Biochemist: The target is 6-carboxy-5,6,7,8-tetrahydropterin synthase from Lactobacillus, with this sequence: MVKIKKNYKITSFLNASFTINYKRETDHKRANTFEIVCFISTNEKFIPFSDFENAIEKVIKPLSNKYLNDLPQFESKFFSTEMLSEYLATEISKELKIIKSKLHRIEVSEDPIRTVCLEVK

The binder is a nanobody, which starts as: EVQLVESGGGVVQPGGSLRLSCAASGFTSSPTIMYWYRQAAGIERELIASIVGLSFTGYVDSVKGRFTISRDNSENTMYLQMNSLRAEDTGLYYCAALETTPRGAKKYWGQGTLVTVSS

This is the structural model for those sequences.
């Protein structure tokens, strides 16, 4: 008998600018489209993709087209793609919990070749 | 009503240790990010440490390796363990926390707790 475990993969995009602090290197401002991939399970028997998309959008929309370092969330020299990824994982998990759903993994790509991957327990 | 209450400040000799606490209440859900700031006399308040969730931490260079930020499992209490204290660590220490809503994010502040490192 085959046991099936179902997860949903939702891809979203965040347009934003940011500065990453390097040791002694000069910070430089970047404008990026972040690719954000969420792997989700749900306790609901039937749930439309739009419910997942709306939960994620609630977290992403306030960040869109902003200089992230200036936002209250990231108003610090600590900004990094890792910090953004931890923030998104935490906030998206809270929103998904409202619809009886769980975030298992998030992938945040600052460009096509650099991705932060977080497993969410 | 959102409240952040710091405690644990006091007078300590150089090289000593203190543990600060910040109790958060009144949030709809646990704050995703909490922060420690400090303010020495005549200087603007500076961010010194942050924690995202339970485990993702950041520190400014002047405290890295000496200070440790943490949260309890309820996520409503944050700590700052301060070791190897120096005279330049003297100041008011403020806790801050972020509440996110569909309309955006708002940072809340505690009243501060005084740390005096005197030789």
């Amino acid at each position: 008998m085959v046991k099936i475990k179902k997860n949903y993969k939702i891809t979203s995009f965040l347009n934003a600018s940011f500065t990453i602090n390097y040791k002694r290197e000069t910070d430089h401002k970047r404008a990026n489209t972040f690719e954000i991939v969420c792997f989700i399970s749900t306790n609901e028997k039937f749930i439309p993709f739009s419910d997942f998309e709306n939960a994620i959008e609630k977290v992403i929309k306030p960040l869109s087209n902003k200089y992230l370092n200036d936002l209250p969330q990231f108003e610090s020299k600590f900004f990094s793609t890792e910090m953004l990824s931890e923030y998104l994982a935490t906030e998206i998990s809270k929103e998904l919990k409202i619809i009886k759903s769980k975030l298992h993994r998030i992938e945040v790509s600052e460009d096509p070749i650099r991705t932060v991957c977080l497993e969410v327990k | 009503e959102v409240q952040l209450v710091e405690s644990g400040g006091g007078v300590v000799q150089p090289g000593g240790s203190l543990r600060l606490s910040c109790a958060a209440s009144g949030f709809t859900s646990s704050p995703t990010i909490m922060y420690w700031y400090r303010q020495a006399a005549g200087i603007e308040r500076e961010l010194i440490a942050s924690i995202v969730g339970l485990s993702f931490t950041g520190y400014v260079d002047s405290v890295k390796g000496r200070f440790t930020i943490s949260r309890d499992n309820s996520e409503n209490t944050m700590y700052l363990q301060m070791n190897s204290l120096r005279a330049e660590d003297t100041g008011l220490y403020y806790c801050a926390a972020l509440e996110t809503t569909p309309r955006g994010a708002k940072k809340y502040w505690g009243q501060g707790t005084l740390v005096t490192v005197s030789s």

Where does it sit?

Structural biologist: On a patch of target helices and loops that includes Pro72 to Glu75, Phe78, and a helix running through Glu82, Met83, Glu86, Tyr87, Thr90, Glu91 and Lys94. Numbering is sequential along each chain, with no antibody scheme. All structures and binding outcomes here are computed, and no experiment supports them.

Biochemist: Would Ser29Phe/Tyr59Phe in the nanobody leave binding unaffected?

Structural biologist: No, predicted binding drops sharply. Ser29 in CDR1 only grazes target Lys94, as Tyr59 in CDR2 does target Phe78, yet the variant has no reliable pose. Such light contacts don't explain the loss. The starting design remains the template, the best design so far, on which each step builds.

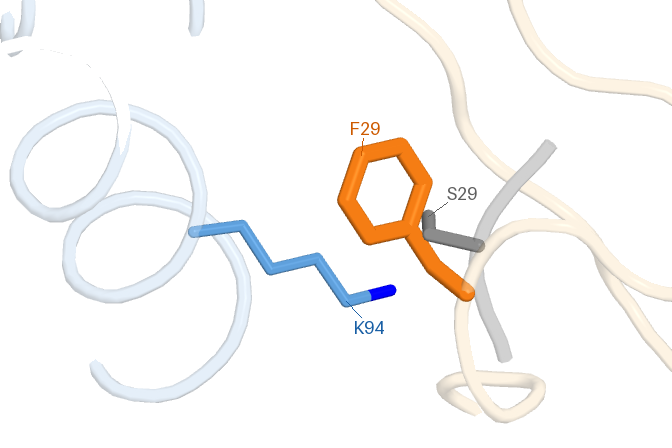
Ser29Phe is shown near target Lys94, with the old side chain gray, the new one orange and the target blue. These views use one predicted model apiece and draw its polar contacts as dashes; the text goes by what most predictions agree on, which may be fewer bonds.

Biochemist: Does Ile33Val/Gly58Asn hold onto the target as well as the template?

Structural biologist: Yes, and it is predicted to hold better. In CDR1, the smaller Val33 keeps target Tyr87 but gives up Gln73. In CDR2, Asn58 lies against target Phe78, which glycine hardly reaches, and binder Tyr35 gains contact with target Glu75. Covering the aromatic ring more fully may help, though neither replacement is tested alone. Both enter the template.

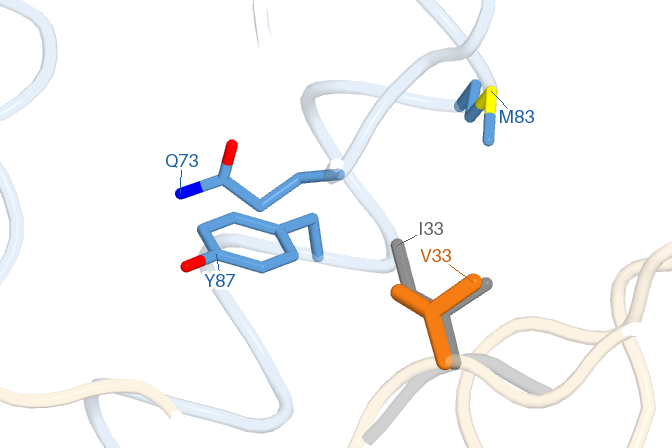
Ile33Val is shown with target Gln73, Met83 and Tyr87.

Biochemist: Would Ser30Tyr/Asn58Val tighten or loosen the grip?

Structural biologist: Loosen it greatly, in the prediction. Position 30 in CDR1 keeps its backbone hydrogen bond to target Lys94, and Val58 still meets target Phe78. But the pose shifts, and binder Leu47, Ser50 and Val60 all lose that ring, which plausibly accounts for the cost.

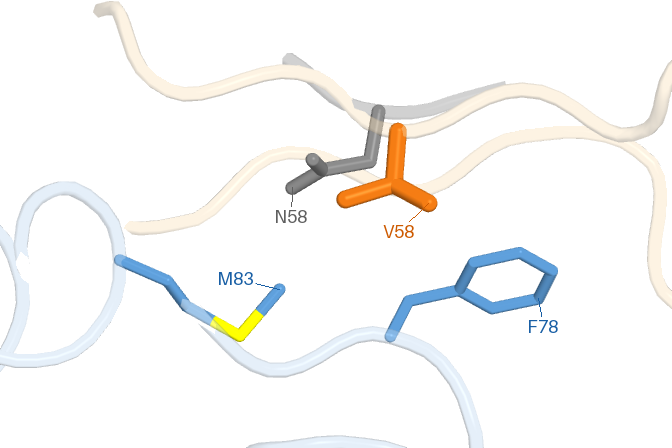
Asn58Val is shown with target Phe78 and Met83.

Biochemist: Is binding unchanged by Phe56Met/Lys107His?

Structural biologist: No, it is expected to fall steeply, with no dependable pose. Phe56 in CDR2 rests on target Glu82, Met83 and Glu86, while Lys107 in CDR3 forms a salt bridge with target Glu75. Methionine lacks the flat ring and histidine is mostly uncharged, so either could be responsible.

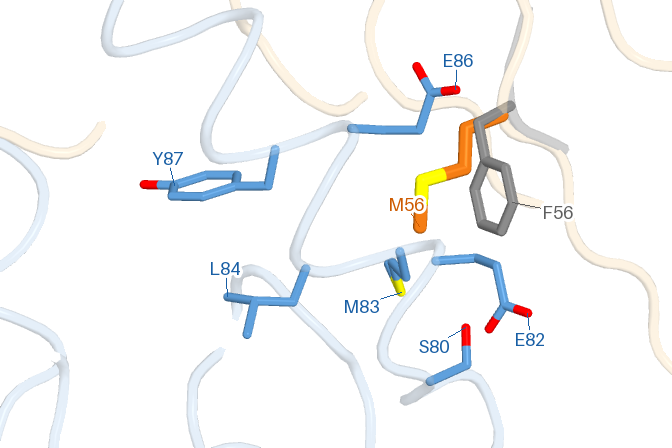
Phe56Met is laid onto the template's pose near target Glu82, Met83 and Glu86.

Biochemist: Does Ser29Tyr/Phe56Ile hold on as well as before?

Structural biologist: No, its predicted hold is far weaker, and its placement is uncertain. Branched isoleucine may fit the target helix less well than the Phe56 ring, but the added bulk at position 29, near target Lys94, could also matter.

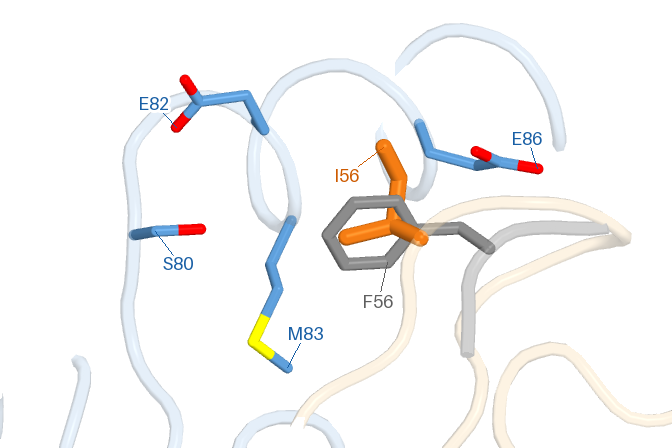
Phe56Ile is shown with target Ser80, Glu82, Met83 and Glu86.

Biochemist: Which way would Ser30Gln/Gly53Gln move the grip?

Structural biologist: Toward a much looser one, as modelled, with no settled pose. Ser30 makes a backbone hydrogen bond with target Lys94, and Gly53 in CDR2 just brushes target Thr90. Glutamine could in principle keep the backbone bond, but it may crowd the space at 53 or reshape either loop.

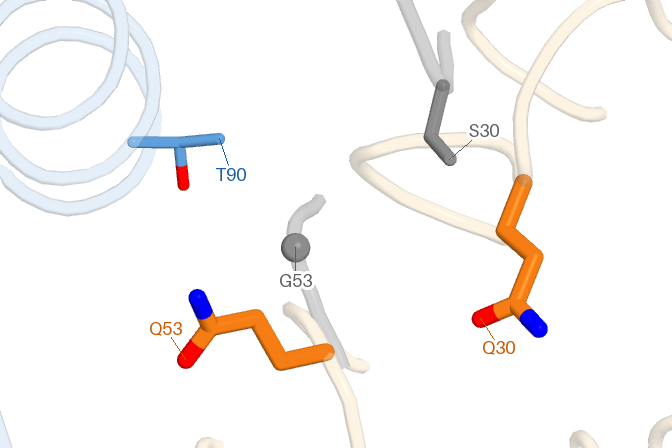
Gly53Gln and Ser30Gln are shown with target Thr90.

Biochemist: Would Pro31Ile/Pro102Val leave binding as it is?

Structural biologist: No, computed binding drops heavily, and no clear pose emerges. Pro31 in CDR1 only skims target Lys94, and Pro102 in CDR3 skims target Lys58 and Pro62. Proline restricts the backbone, so the loss may come from loop shape more than direct contact.

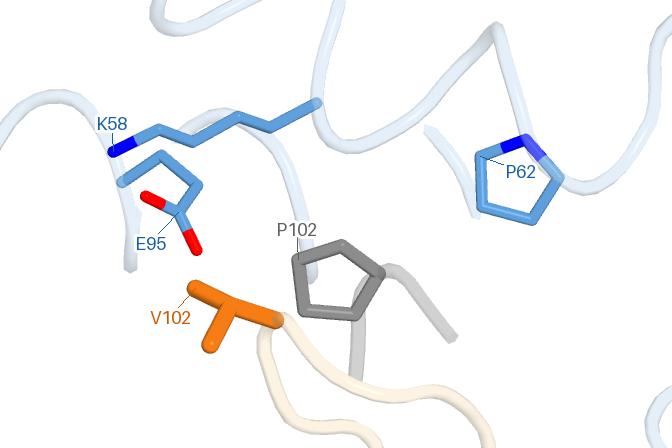
Pro102Val is laid onto the template's pose near target Lys58, Pro62 and Glu95.

Biochemist: Does Thr32Ser/Thr100Ile keep the template's hold?

Structural biologist: No, it is predicted to hold far less well. In CDR1, Ser32 retains the hydrogen bonds to target Glu91 and Lys94 but, lacking threonine's methyl, loses the packing against Tyr87 and Thr90. In CDR3, Ile100 trades a hydrogen bond to target Glu91 for contact with Tyr87, and binder Val33 loses that tyrosine. Threonine's pairing of hydroxyl and methyl seems to suit this partly polar surface.

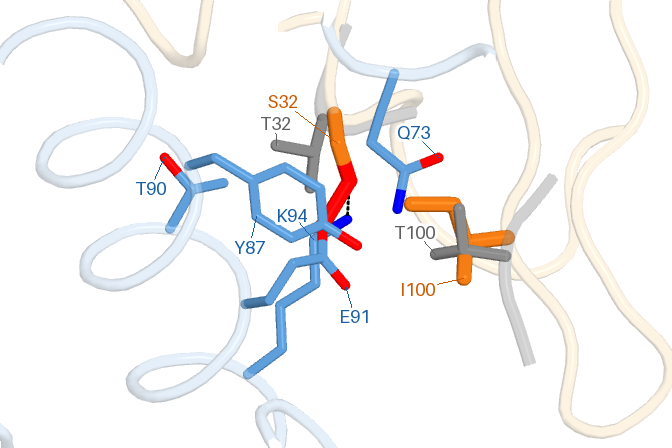
Thr32Ser and Thr100Ile are shown with target Tyr87, Thr90, Glu91 and Lys94.

Biochemist: Is the grip tighter or looser with Thr32Gln/Phe56Tyr?

Structural biologist: Far looser in the prediction, without a trustworthy pose. Glutamine may be too long to reproduce Thr32's bonds to target Glu91 and Lys94. Tyrosine keeps the ring at 56 but adds a hydroxyl that needs room near target Glu82 and Glu86. This step cannot separate the two.

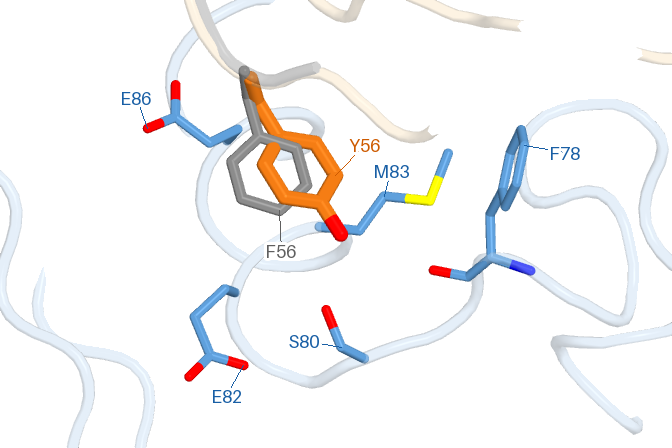
Phe56Tyr is laid onto the template's pose near target Glu82, Met83 and Glu86.

Biochemist: Is it true that Tyr59Trp/Leu98Asp would leave binding unaffected?

Structural biologist: No, predicted binding falls a long way, and the pose is unresolved. Leu98 in CDR3 sits against target Pro72 and Gln73, where burying aspartate's charge would probably be costly. The larger ring at 59, near target Phe78, may contribute.

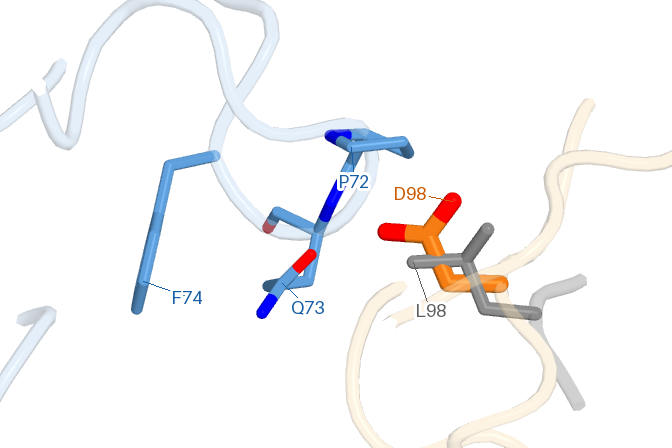
Leu98Asp is shown with target Pro72, Gln73 and Phe74.

Biochemist: Does Val33Leu/Val52Tyr still hold on as well?

Structural biologist: No, the modelled hold is much poorer, with no convincing placement. Val33 touches target Tyr87, and Val52 in CDR2 nestles against target Met83, Glu86 and Tyr87. Both replacements add bulk, which suggests limited room against this helix.

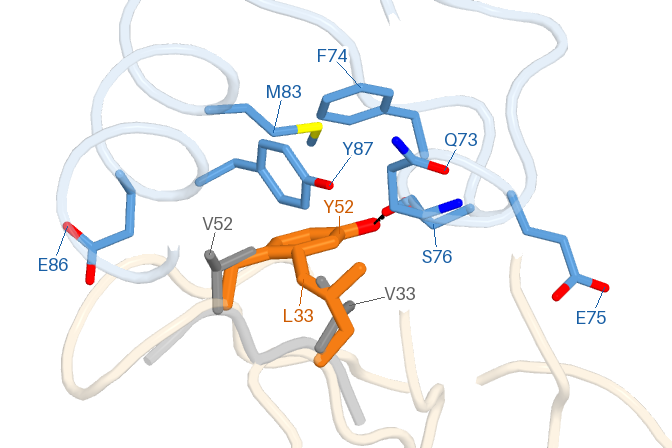
Val52Tyr and Val33Leu are shown with target Gln73, Met83, Glu86 and Tyr87.

Biochemist: Would Val33Phe/Leu98Ala tighten or loosen it?

Structural biologist: It is expected to loosen greatly, leaving no reliable pose. Phenylalanine may crowd target Tyr87, while alanine is probably too short to cover target Pro72 and Gln73 as leucine does.

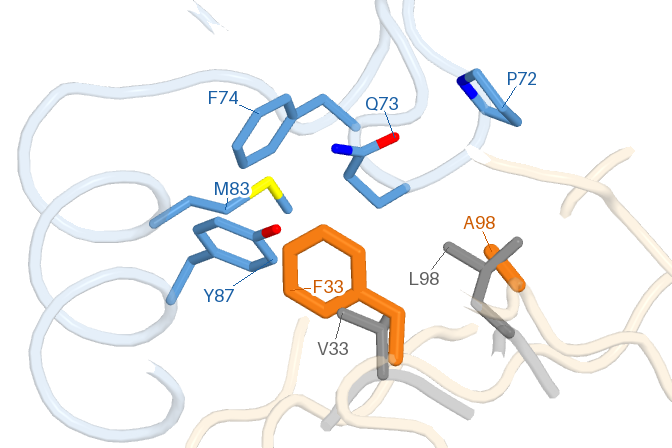
Val33Phe and Leu98Ala are shown with target Pro72, Gln73 and Tyr87.

Biochemist: Would binding stay the same with Thr32Ser/Val33Phe?

Structural biologist: No, it drops sharply in the prediction, and the pose is again uncertain. Both template residues lean on target Tyr87, so removing a methyl from one and putting a ring on the other could spoil their shared fit.

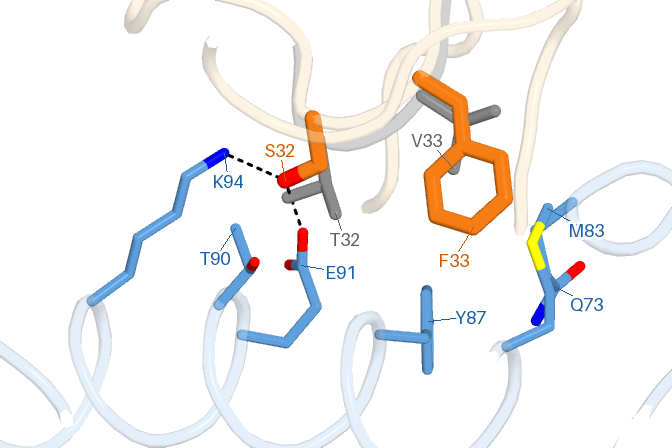
Thr32Ser and Val33Phe are shown with target Tyr87, Thr90, Glu91 and Lys94.

Biochemist: Does Lys107Asn hold on as well as the template?

Structural biologist: No, its predicted hold is far weaker, with no dependable pose. Short, neutral asparagine cannot make lysine's salt bridge to target Glu75. As this replacement comes alone, it shows that position 107 matters, most likely through that charge pair.

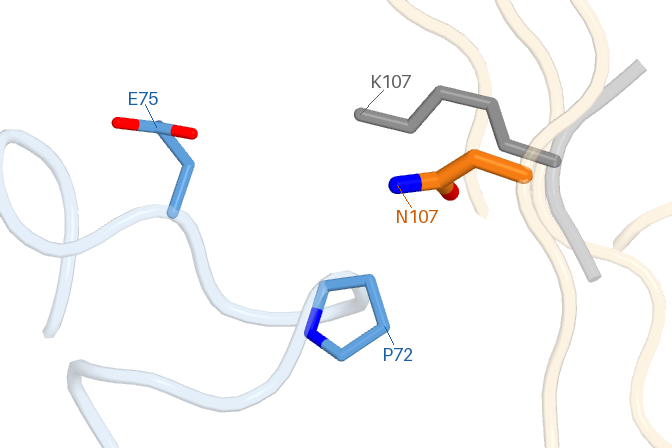
Lys107Asn is shown with target Pro72 and Glu75.

Biochemist: What would Val33Phe/Phe56Asn do to the grip?

Structural biologist: Loosen it severely, as computed, with no clear pose. Small, polar asparagine probably cannot replace the Phe56 ring across target Glu82, Met83 and Glu86. Phe33 may again crowd target Tyr87, so the blame cannot be assigned.

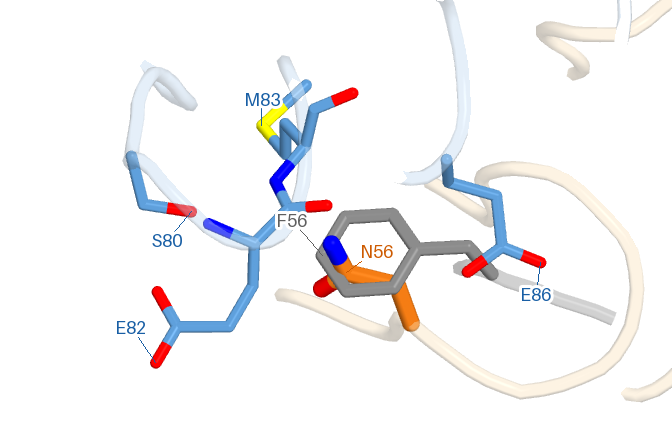
Phe56Asn is shown with target Ser80, Glu82, Met83 and Glu86.

Biochemist: Is binding unaffected by Tyr35Val/Pro102Ile?

Structural biologist: No, predicted binding drops. Tyr35 in CDR1 hydrogen-bonds to the backbone of target Pro72 and lies against Glu75, whereas valine loses the bond and hardly reaches Glu75. Ile102 loses proline's faint contacts, while binder Val33 picks up target Gln73. The missing reach and hydroxyl of tyrosine are a plausible cause.

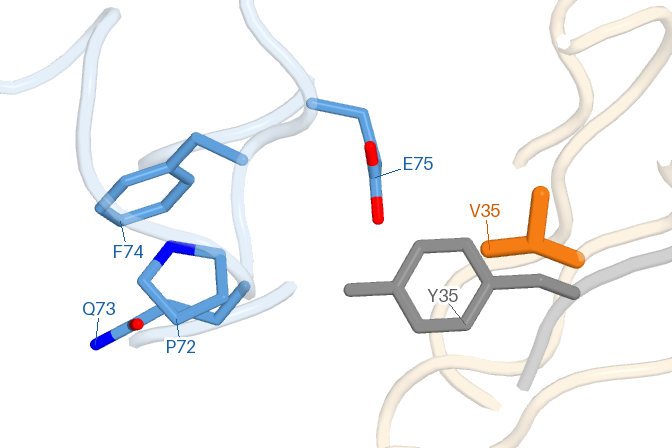
Tyr35Val is shown with target Pro72, Gln73, Phe74 and Glu75.

Biochemist: Does Val52Asp/Leu98Tyr hold the target as well as before?

Structural biologist: No, far less well in the model, and its placement is unresolved. Aspartate brings a negative charge beside target Met83 and Glu86, where burial and repulsion could both hurt. Tyrosine may also be too large for leucine's place against target Pro72 and Gln73.

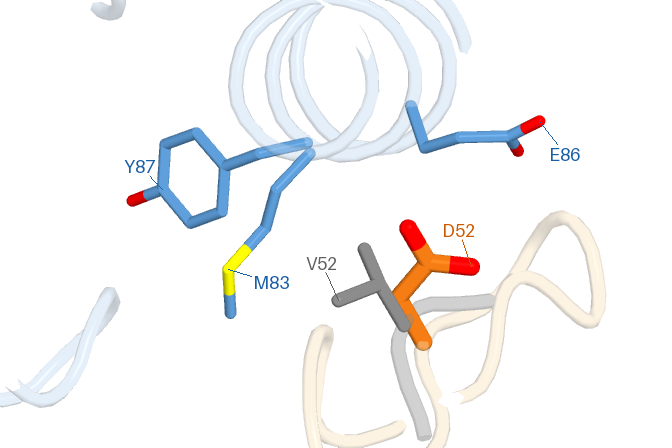
Val52Asp is laid onto the template's pose near target Met83, Glu86 and Tyr87.

Biochemist: Would Leu54Glu/Thr101Ser tighten or loosen the grip?

Structural biologist: Tighten it, according to the prediction. Position 54 in CDR2 has no consistent target contact before or after, and position 101 in CDR3 only grazes target Pro62 either way, so the contacts don't explain the gain. Both replacements join the template.

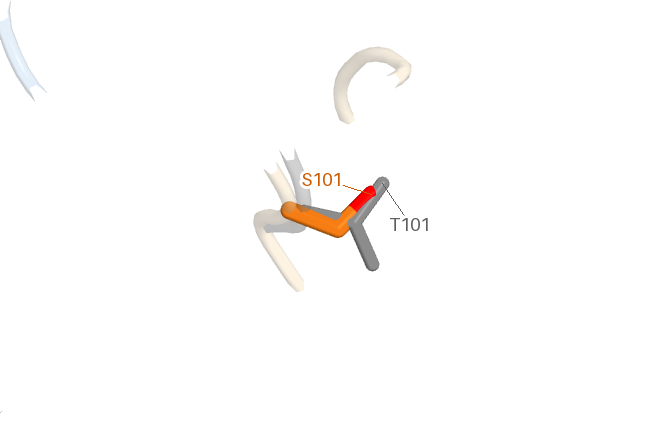
Thr101Ser is shown with no target residue close enough to draw.

Biochemist: Would Leu98Ile leave binding unchanged?

Structural biologist: No, predicted binding rises. Isoleucine keeps the contacts with target Pro72 and Gln73. Around it, binder Val33 now meets target Gln73, binder Tyr35 hydrogen-bonds to that glutamine's backbone, and binder Ala105 rests on target Pro72. Moving the side chain's branch point seems to let its neighbours settle against the loop. Ile98 enters the template.

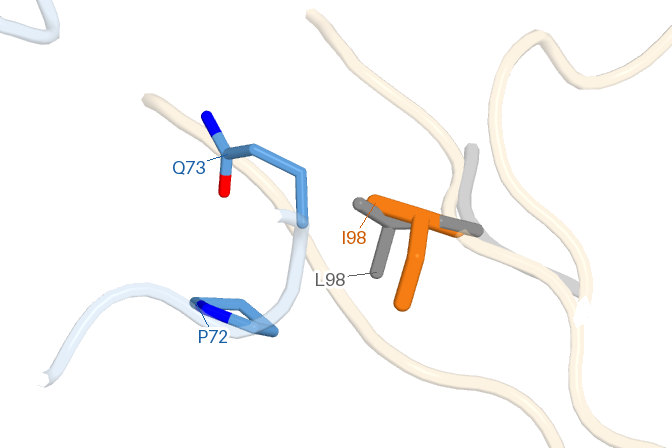
Leu98Ile is shown with target Pro72 and Gln73.

Biochemist: Which design is best overall?

Structural biologist: The one carrying Ile33Val/Leu54Glu/Gly58Asn/Leu98Ile/Thr101Ser, which has a confidently modelled interface and is predicted to bind far better than the start. Its sequence is: EVQLVESGGGVVQPGGSLRLSCAASGFTSSPTVMYWYRQAAGIERELIASIVGESFTNYVDSVKGRFTISRDNSENTMYLQMNSLRAEDTGLYYCAAIETSPRGAKKYWGQGTLVTVSS

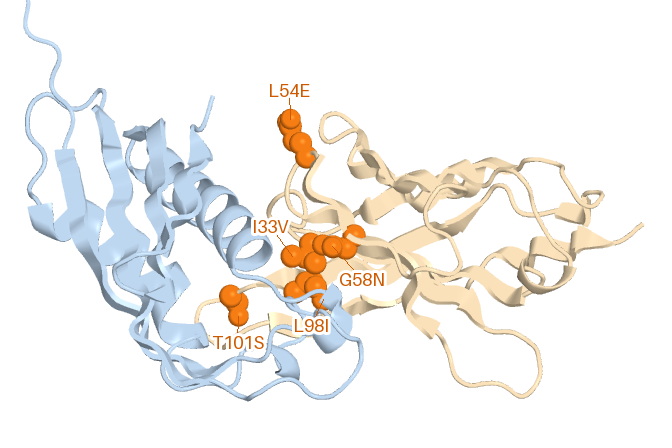
The whole final complex is shown with the target pale blue, the binder pale orange and the side chains that differ from the start as orange spheres.

Biochemist: So what does this target want from a binder?

Structural biologist: Along the target helix, the predictions favor compact valines at binder positions 33 and 52, and a phenylalanine at 56 across target Glu82, Met83 and Glu86. They also favor threonines at 32 and 100, which combine packing on target Tyr87 with hydrogen bonds to Glu91. Binder Thr32 and Ser30 also bond to target Lys94.

At the target loop from Pro72 to Glu75, they favor a medium aliphatic residue at binder position 98, isoleucine over leucine, with Tyr35 reaching the loop's backbone. Target Glu75 takes a salt bridge from binder Lys107 and a hydrogen bond from framework Tyr37. Target Phe78 is best kept surrounded by binder Leu47, Ser50, Asn58 and Val60.

They disfavor losing the lysine at 107, adding bulk at 33 or 52, putting aspartate at 52 or 98, and replacing Thr32, Tyr35 or Phe56. Apart from Lys107, those cautions rest on paired replacements. Lightly contacting loop positions deserve care too, since changes there can move predicted binding in either direction.